The starting design is an 84-residue helical minibinder with no reliably predicted resting place on its target, a DUF6378 domain-containing protein from Fromanvirus. All structures and changes in binding described here are computed, not measured.

Target sequence: MTTSTKETTMSESILEEAQRLIHGERNKNYGHPRENFADIAALYSGYLGQPISDIDVANLMILMKIARVKGTGYHRDSFTDIAGYAGCVERIYEEPVPETMLVAGYVAPEQGTT

Starting binder sequence: DEEELKKIRYFFNVGMVIIKRLKKKGETKLLIKVLQEFIVGKRLRIWRAKKEGASEEIIKLHEEQLKIYEKLFKEAEEVEKAKQ

Co-folded model of the target and the binder:
């Protein structure tokens, strides 16, 4: 995660920081999540031998942060990252993408039924 | 930049190992899904790279790799159709 040596104000909440990082391209942003997570999903799918979606990638990254907290205790950056990955899911579902970028037959993960 | 080109080639080479493995195992439905993901990601990167004024060399490399993915995708679809 990239909350590194940020110039955080001591009063900024985890949610405010995550929002700033995932939208504030003024630093080394990660690019659009749909671009990056699609690549990662393809690699994971091939490696694991089963379909992995870009949403699965976000969830798997969150699980990695949870495991680190369980193993080494509370780190603020772990929860900032968790909030950031949740925000990336929001961007994937809700930010517009030109339809010409999609492949015939490509189906994004469905929104939850619950 | 030469470092960016190396990263693009490296990622492609890793992806091709996975693609070849799936082809060898006959996992054609999964291969189609993997190629769809690679194609979507690559198309979006090309679109953004053009909007942001990336070098022509970077854009050309992405486009070359996209054509390879698209060819492999069409081949995989034909293999899967022949199974039905």
């Amino acid at each position: 995660m990239t909350t590194s040596t940020k110039e955080t104000t001591m009063s900024e909440s985890i949610l405010e920081e995550a929002q700033r990082l995932i939208h504030g391209e003024r630093n080394k942003n990660y690019g659009h999540p749909r671009e990056n997570f699609a690549d990662i999903a393809a690699l994971y799918s091939g490696y694991l031998g089963q379909p992995i979606s870009d949403i699965d990638v976000a969830n798997l990254m969150i699980l990695m942060k949870i495991a680190r907290v369980k193993g080494t205790g509370y780190h603020r950056d772990s929860f900032t990252d968790i909030a950031g990955y949740a925000g990336c899911v929001e961007r994937i579902y809700e930010e517009p993408v030109p339809e010409t970028m999609l492949v015939a037959g490509y189906v994004a993960p469905e929104q939850g039924t619950t | 930049d030469e470092e960016e080109l190396k990263k693009i080639r490296y990622f492609f080479n890793v992806g091709m190992v996975i693609i070849k493995r799936l082809k060898k195992k006959g996992e054609t439905k999964l291969l189609i899904k993997v190629l769809q993901e690679f194609i979507v990601g690559k198309r979006l990167r090309i679109w953004r790279a053009k909007k942001e004024g990336a070098s022509e060399e970077i854009i050309k490399l992405h486009e070359e790799q996209l054509k390879i993915y698209e060819k492999l995708f069409k081949e995989a679809e034909e293999v899967e159709k022949a199974k039905q």

Each candidate edits the current lead, the best binder so far, and is compared with it.

## Candidate 1: R48T

R48T shortens an arginine on the binder's second helix, whose partners are unknown. With it, the binder likely ranks below the current lead. Its placement stays uncertain, so contacts offer no explanation.

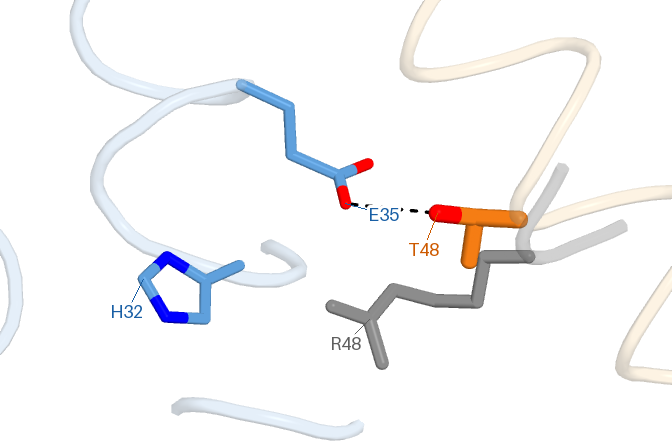
R48T near target His32 and Glu35, with the old side chain gray, the new one orange and target residues blue. These views use one predicted model apiece and draw its polar contacts as dashes; the discussion ignores those that don't recur across predictions.

## Candidate 2: V34Y/R43Q

The same helix, still unplaced, is altered by V34Y/R43Q, adding a ring and removing a charge. The predicted grip is thereby loosened. No dependable pose emerges to show why.

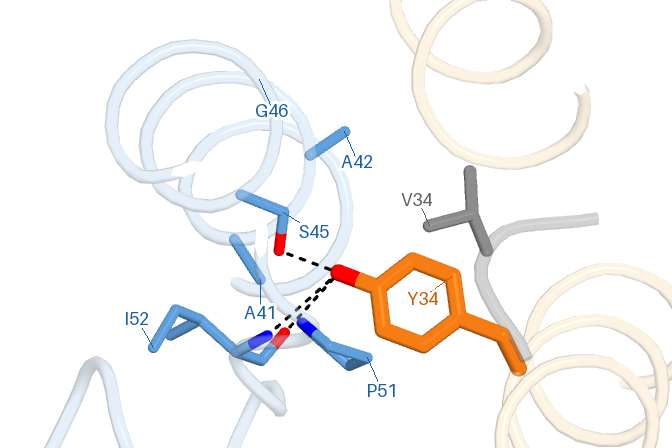
V34Y near target Ala42, Ser45 and Pro51.

## Candidate 3: E2K/K33R

E2K/K33R changes the first and second helices, with no known contacts to lose. It probably leaves the binder holding more tightly in the model, and becomes the current lead. A pose now appears: binder Arg33 grazes target Pro51, Ile52 and Ser53, while binder Lys2 has no lasting partner. Neither edit can be credited alone.

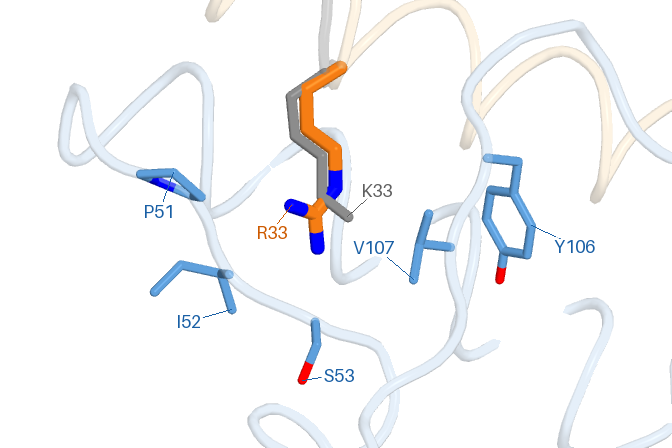
K33R near target Pro51, Ile52 and Ser53.

## Candidate 4: F73Y

F73Y adds a hydroxyl to a third-helix ring that rests against target Val103. This variant's predicted grip is looser than before. The pose becomes uncertain again, perhaps because a polar group suits that nonpolar contact poorly.

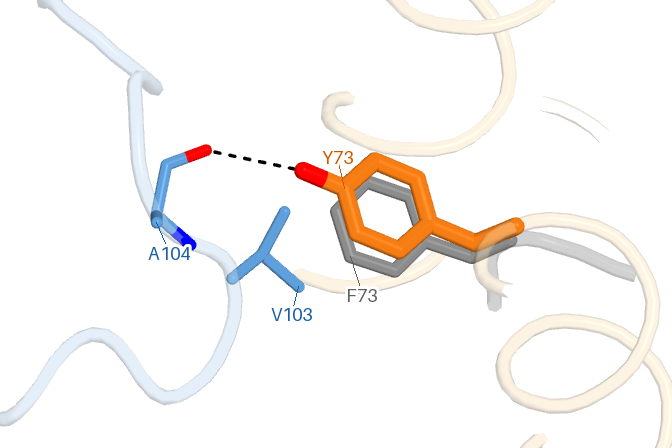
F73Y near target Val103 and Ala104.

## Candidate 5: E37K/R43K

Binder Glu37 touches target Ala42, while binder Arg43 meets target Met101 and hydrogen-bonds to the backbone of target Leu102. If we introduce E37K/R43K, we see steady predicted binding, and the lead stands. Binder Lys37 forms a salt bridge with target Asp54, and binder Lys43 shifts to target Gly105. Backbone hydrogen bonds lost at binder positions 36 and 43 may offset the bridge.

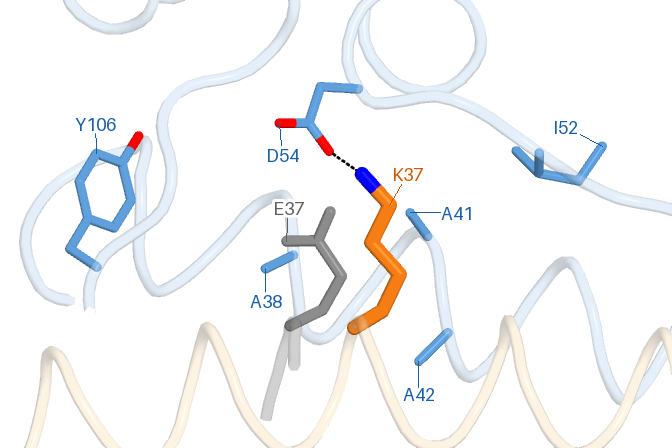
E37K near target Ala41, Ala42 and Asp54.

## Candidate 6: E37K/G41S

E37K/G41S repeats the charge reversal beside target Ala42 and replaces a glycine that skims target Glu35, Ala38 and Asp39. With this pair, the binder likely ranks above the current lead, and both edits carry forward. Binder Lys37 again bridges to target Asp54, while binder Ser41 hydrogen-bonds to target Asp39 and the Glu35 backbone. A small hydroxyl plausibly suits this close, acidic spot, though G41S is never tested alone.

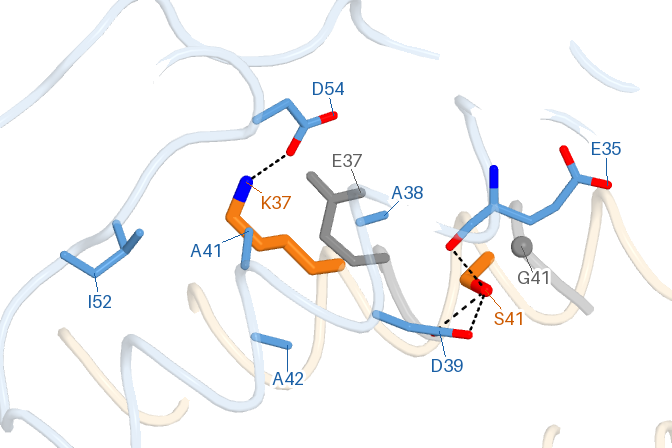
E37K/G41S near target Glu35, Asp39 and Asp54.

## Candidate 7: L44K

The binder is altered by L44K, where leucine lies against target Arg34, Glu35 and Met101. Its modelled grip is thereby loosened. The lysine still reaches the latter two, but its positive charge sits near target Arg34, which probably repels it.

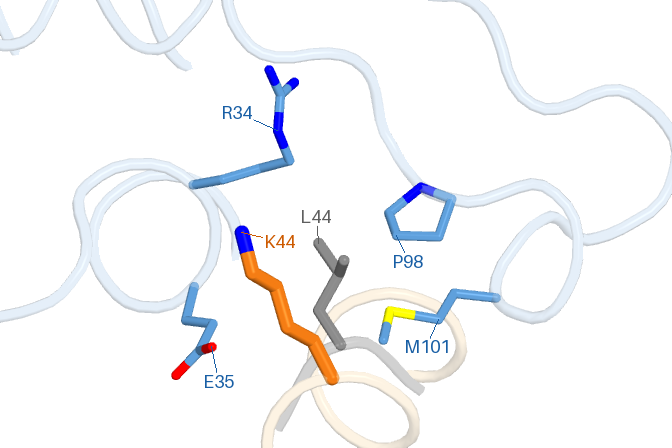
L44K near target Arg34, Glu35 and Met101.

## Candidate 8: R33Y

R33Y replaces an arginine leaning on target Pro51. The edit is expected to leave the binder holding more tightly, and it is kept. The tyrosine covers target Ser45, Pro51 and Ile52 and hydrogen-bonds to the Ile52 backbone, while binder Gln36 gains backbone bonds to target Ala104 and Gly105. Either set of contacts could explain the gain.

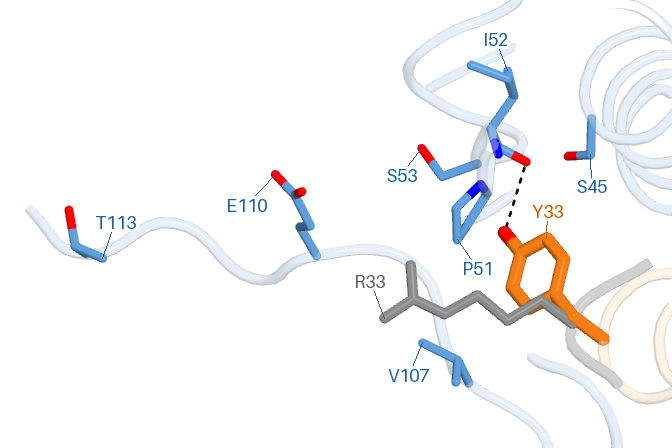
R33Y near target Ser45, Pro51 and Ile52.

## Candidate 9: K7R

K7R exchanges a first-helix lysine that has no stable target partner. The variant's predicted grip is no tighter or looser than before, so the lead stands. The arginine also finds no partner, which probably explains the indifference.

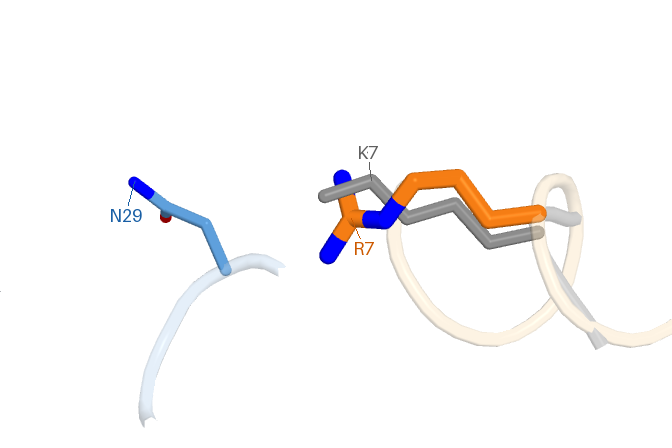
K7R shown with target Asn29.

## Candidate 10: K37L/L44F/R45N

Binder Lys37 and Arg45 form salt bridges with target Asp54 and Asp39 respectively, and binder Leu44 touches target Arg34, Glu35 and Met101. If we introduce K37L/L44F/R45N, we see far looser predicted binding. The new leucine and phenylalanine retain some packing, but the asparagine makes no lasting contact. Losing both bridges is a likely cause, although the edits cannot be separated.

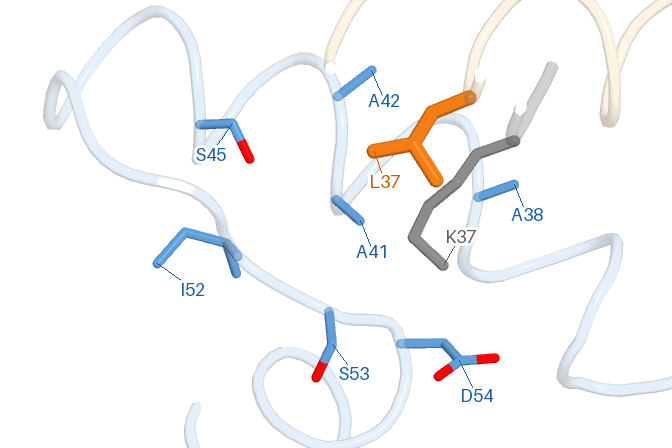
K37L near target Ala41, Ala42 and Asp54.

## Candidate 11: K7N/F11Y

K7N/F11Y changes the unengaged lysine and a first-helix phenylalanine that contacts target Asp39 and Leu43. The resulting binder likely ranks alongside the current lead, which stays. Binder Tyr11 disengages, but binder Phe38 picks up target Leu43, possibly compensating.

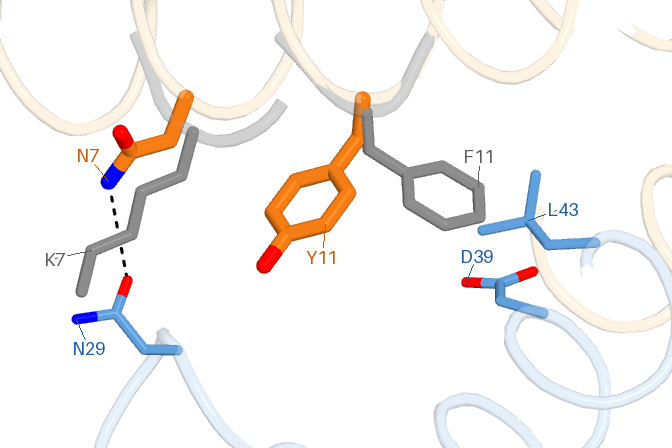
K7N/F11Y shown with target Asn29, Asp39 and Leu43.

## Candidate 12: L30Y/L44Y/R45L

Binder Leu30 nestles against target Ser45 and the Gly49–Pro51 loop, while binder Leu44 and Arg45 both meet target Glu35. The binder is altered by L30Y/L44Y/R45L, and its predicted grip loosens greatly. No reliable pose remains. Crowding by two rings, or loss of the bridge to target Asp39, could contribute.

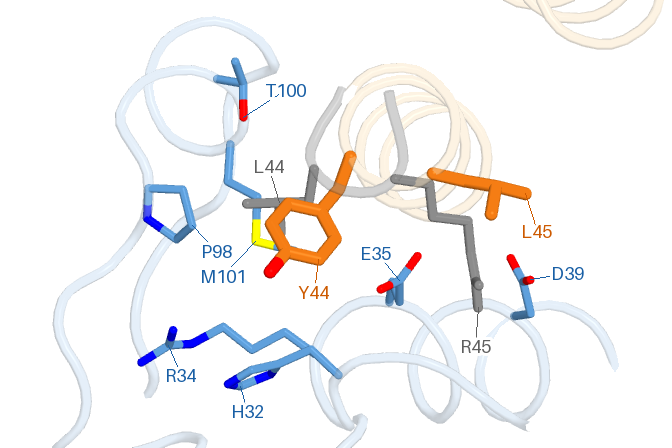
L44Y/R45L near target Arg34, Glu35 and Asp39.

## Candidate 13: I18V/L30H/S41H

I18V/L30H/S41H replaces an isoleucine on target Gly46, the loop-facing leucine, and the serine bonded to target Glu35 and Asp39. In the model, this probably leaves the binder holding far less tightly. Its placement becomes unclear. The histidines may be too bulky or polar for these sites, but no single edit can be blamed.

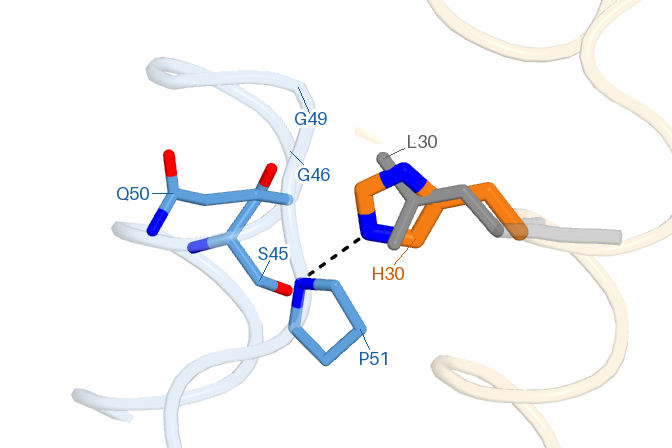
L30H near target Ser45, Gly49 and Pro51.

## Candidate 14: K37I/V40D/R48Y

K37I/V40D/R48Y changes a lysine paired with target Asp54, a valine against target Val97 and Tyr106, and an arginine paired with target Glu35. The variant's computed grip is looser than before. Binder Ile37 and Tyr48 still touch the target but cannot form salt bridges, and binder Asp40 loses contact. Lost charge pairing and nonpolar packing may both matter.

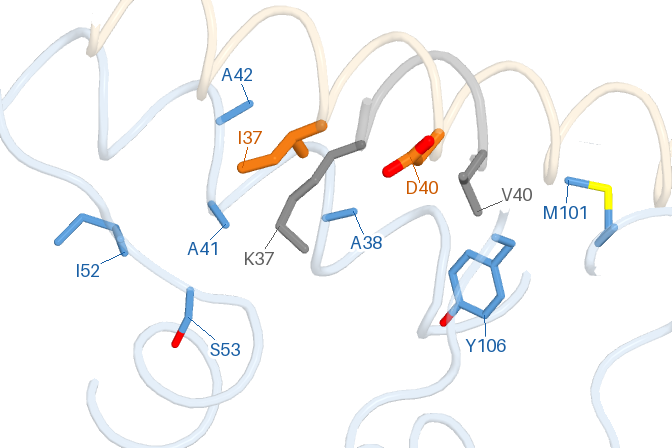
K37I/V40D near target Ala38, Ala42 and Tyr106.

## Candidate 15: T28S/Y33R/R43K

Binder Thr28 has no steady partner, binder Tyr33 covers target Ser45, Pro51 and Ile52, and binder Arg43 bonds to the backbone of target Met101 and Leu102. If we introduce T28S/Y33R/R43K, we see tighter predicted binding, and all three edits carry forward.

Binder Ser28 stays free, the restored arginine touches only target Pro51, and the lysine meets target Gly105. These sparser contacts do not explain the gain. It may arise elsewhere: binder Trp47 now rests on target Pro98 and hydrogen-bonds to target Thr100, and binder Leu44 reaches target Tyr106. Since tyrosine outranks arginine when position 33 changes alone, the reversal need not itself help.

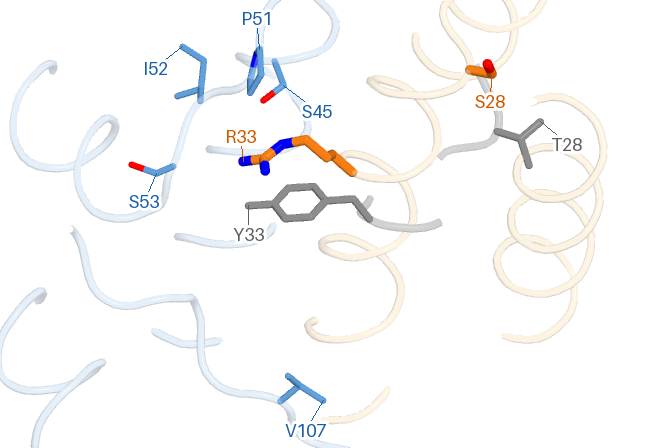
T28S/Y33R shown with target Ser45, Pro51 and Ile52.

## Candidate 16: F11Y/L30Y

F11Y/L30Y replaces the phenylalanine on target Asp39 and Leu43 and the leucine against the target's Gly49–Pro51 loop. With it, the binder likely ranks far below the current lead. Both tyrosines gain hydrogen bonds to the target backbone, yet binder Lys37 loses its bridge to target Asp54 and binder Arg33 leaves target Pro51. The larger side chains may push the binder out of register.

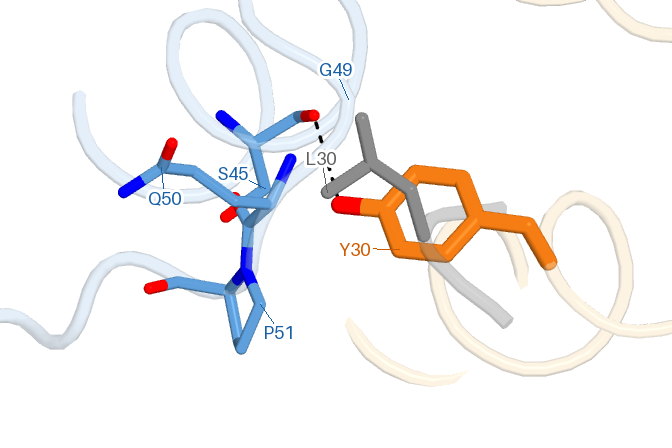
L30Y near target Ser45, Gly49, Gln50 and Pro51.

## Candidate 17: K37H

The binder is altered by K37H, where lysine lies across target Ala41 and Ala42 and pairs with target Asp54. Its predicted grip is thereby greatly loosened. The histidine keeps both alanine contacts and bonds to the backbone of target Ile52, but the bridge disappears. Shorter and mostly uncharged, it probably cannot take over that pairing.

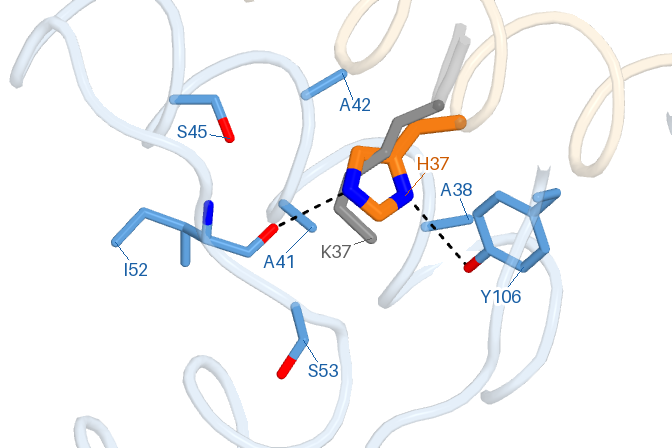
K37H near target Ala41, Ala42 and Ile52.

## The resulting design

Candidate 15 is the overall best, with predicted binding far better than the start. Its net edits are E2K/T28S/K33R/E37K/G41S/R43K.

Final binder sequence: DKEELKKIRYFFNVGMVIIKRLKKKGESKLLIRVLQKFIVSKKLRIWRAKKEGASEEIIKLHEEQLKIYEKLFKEAEEVEKAKQ

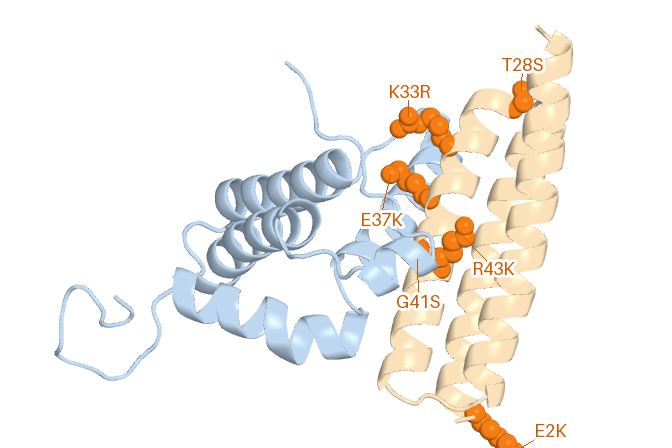
The whole final complex, with the target pale blue, the binder pale orange and side chains that differ from the start as orange spheres.

## What this target wants

The predictions favor a second helix that answers the target's acidic residues: binder Lys37 for target Asp54, binder Arg45 and the small hydrogen-bonding Ser41 for target Asp39, and binder Arg48 for target Glu35. The case for a long, positive side chain is clearest at position 37.

They also favor nonpolar packing around these pairs. Binder Leu30 fits the target's Gly49–Pro51 loop, and binder Phe11, Ile18, Leu22 and Phe38 cover the patch of target Ala42, Leu43 and Gly46. Binder Val40, Leu44 and Trp47 engage the target stretch from Pro98 to Tyr106.

They disfavor histidine at binder position 37 and positive charge at 44, beside target Arg34. Combined edits suggest, less firmly, avoiding rings at binder positions 30 and 41, an acid at 40 and loss of charge at 45. An extra backbone hydrogen bond is not expected to repay a lost salt bridge to target Asp54.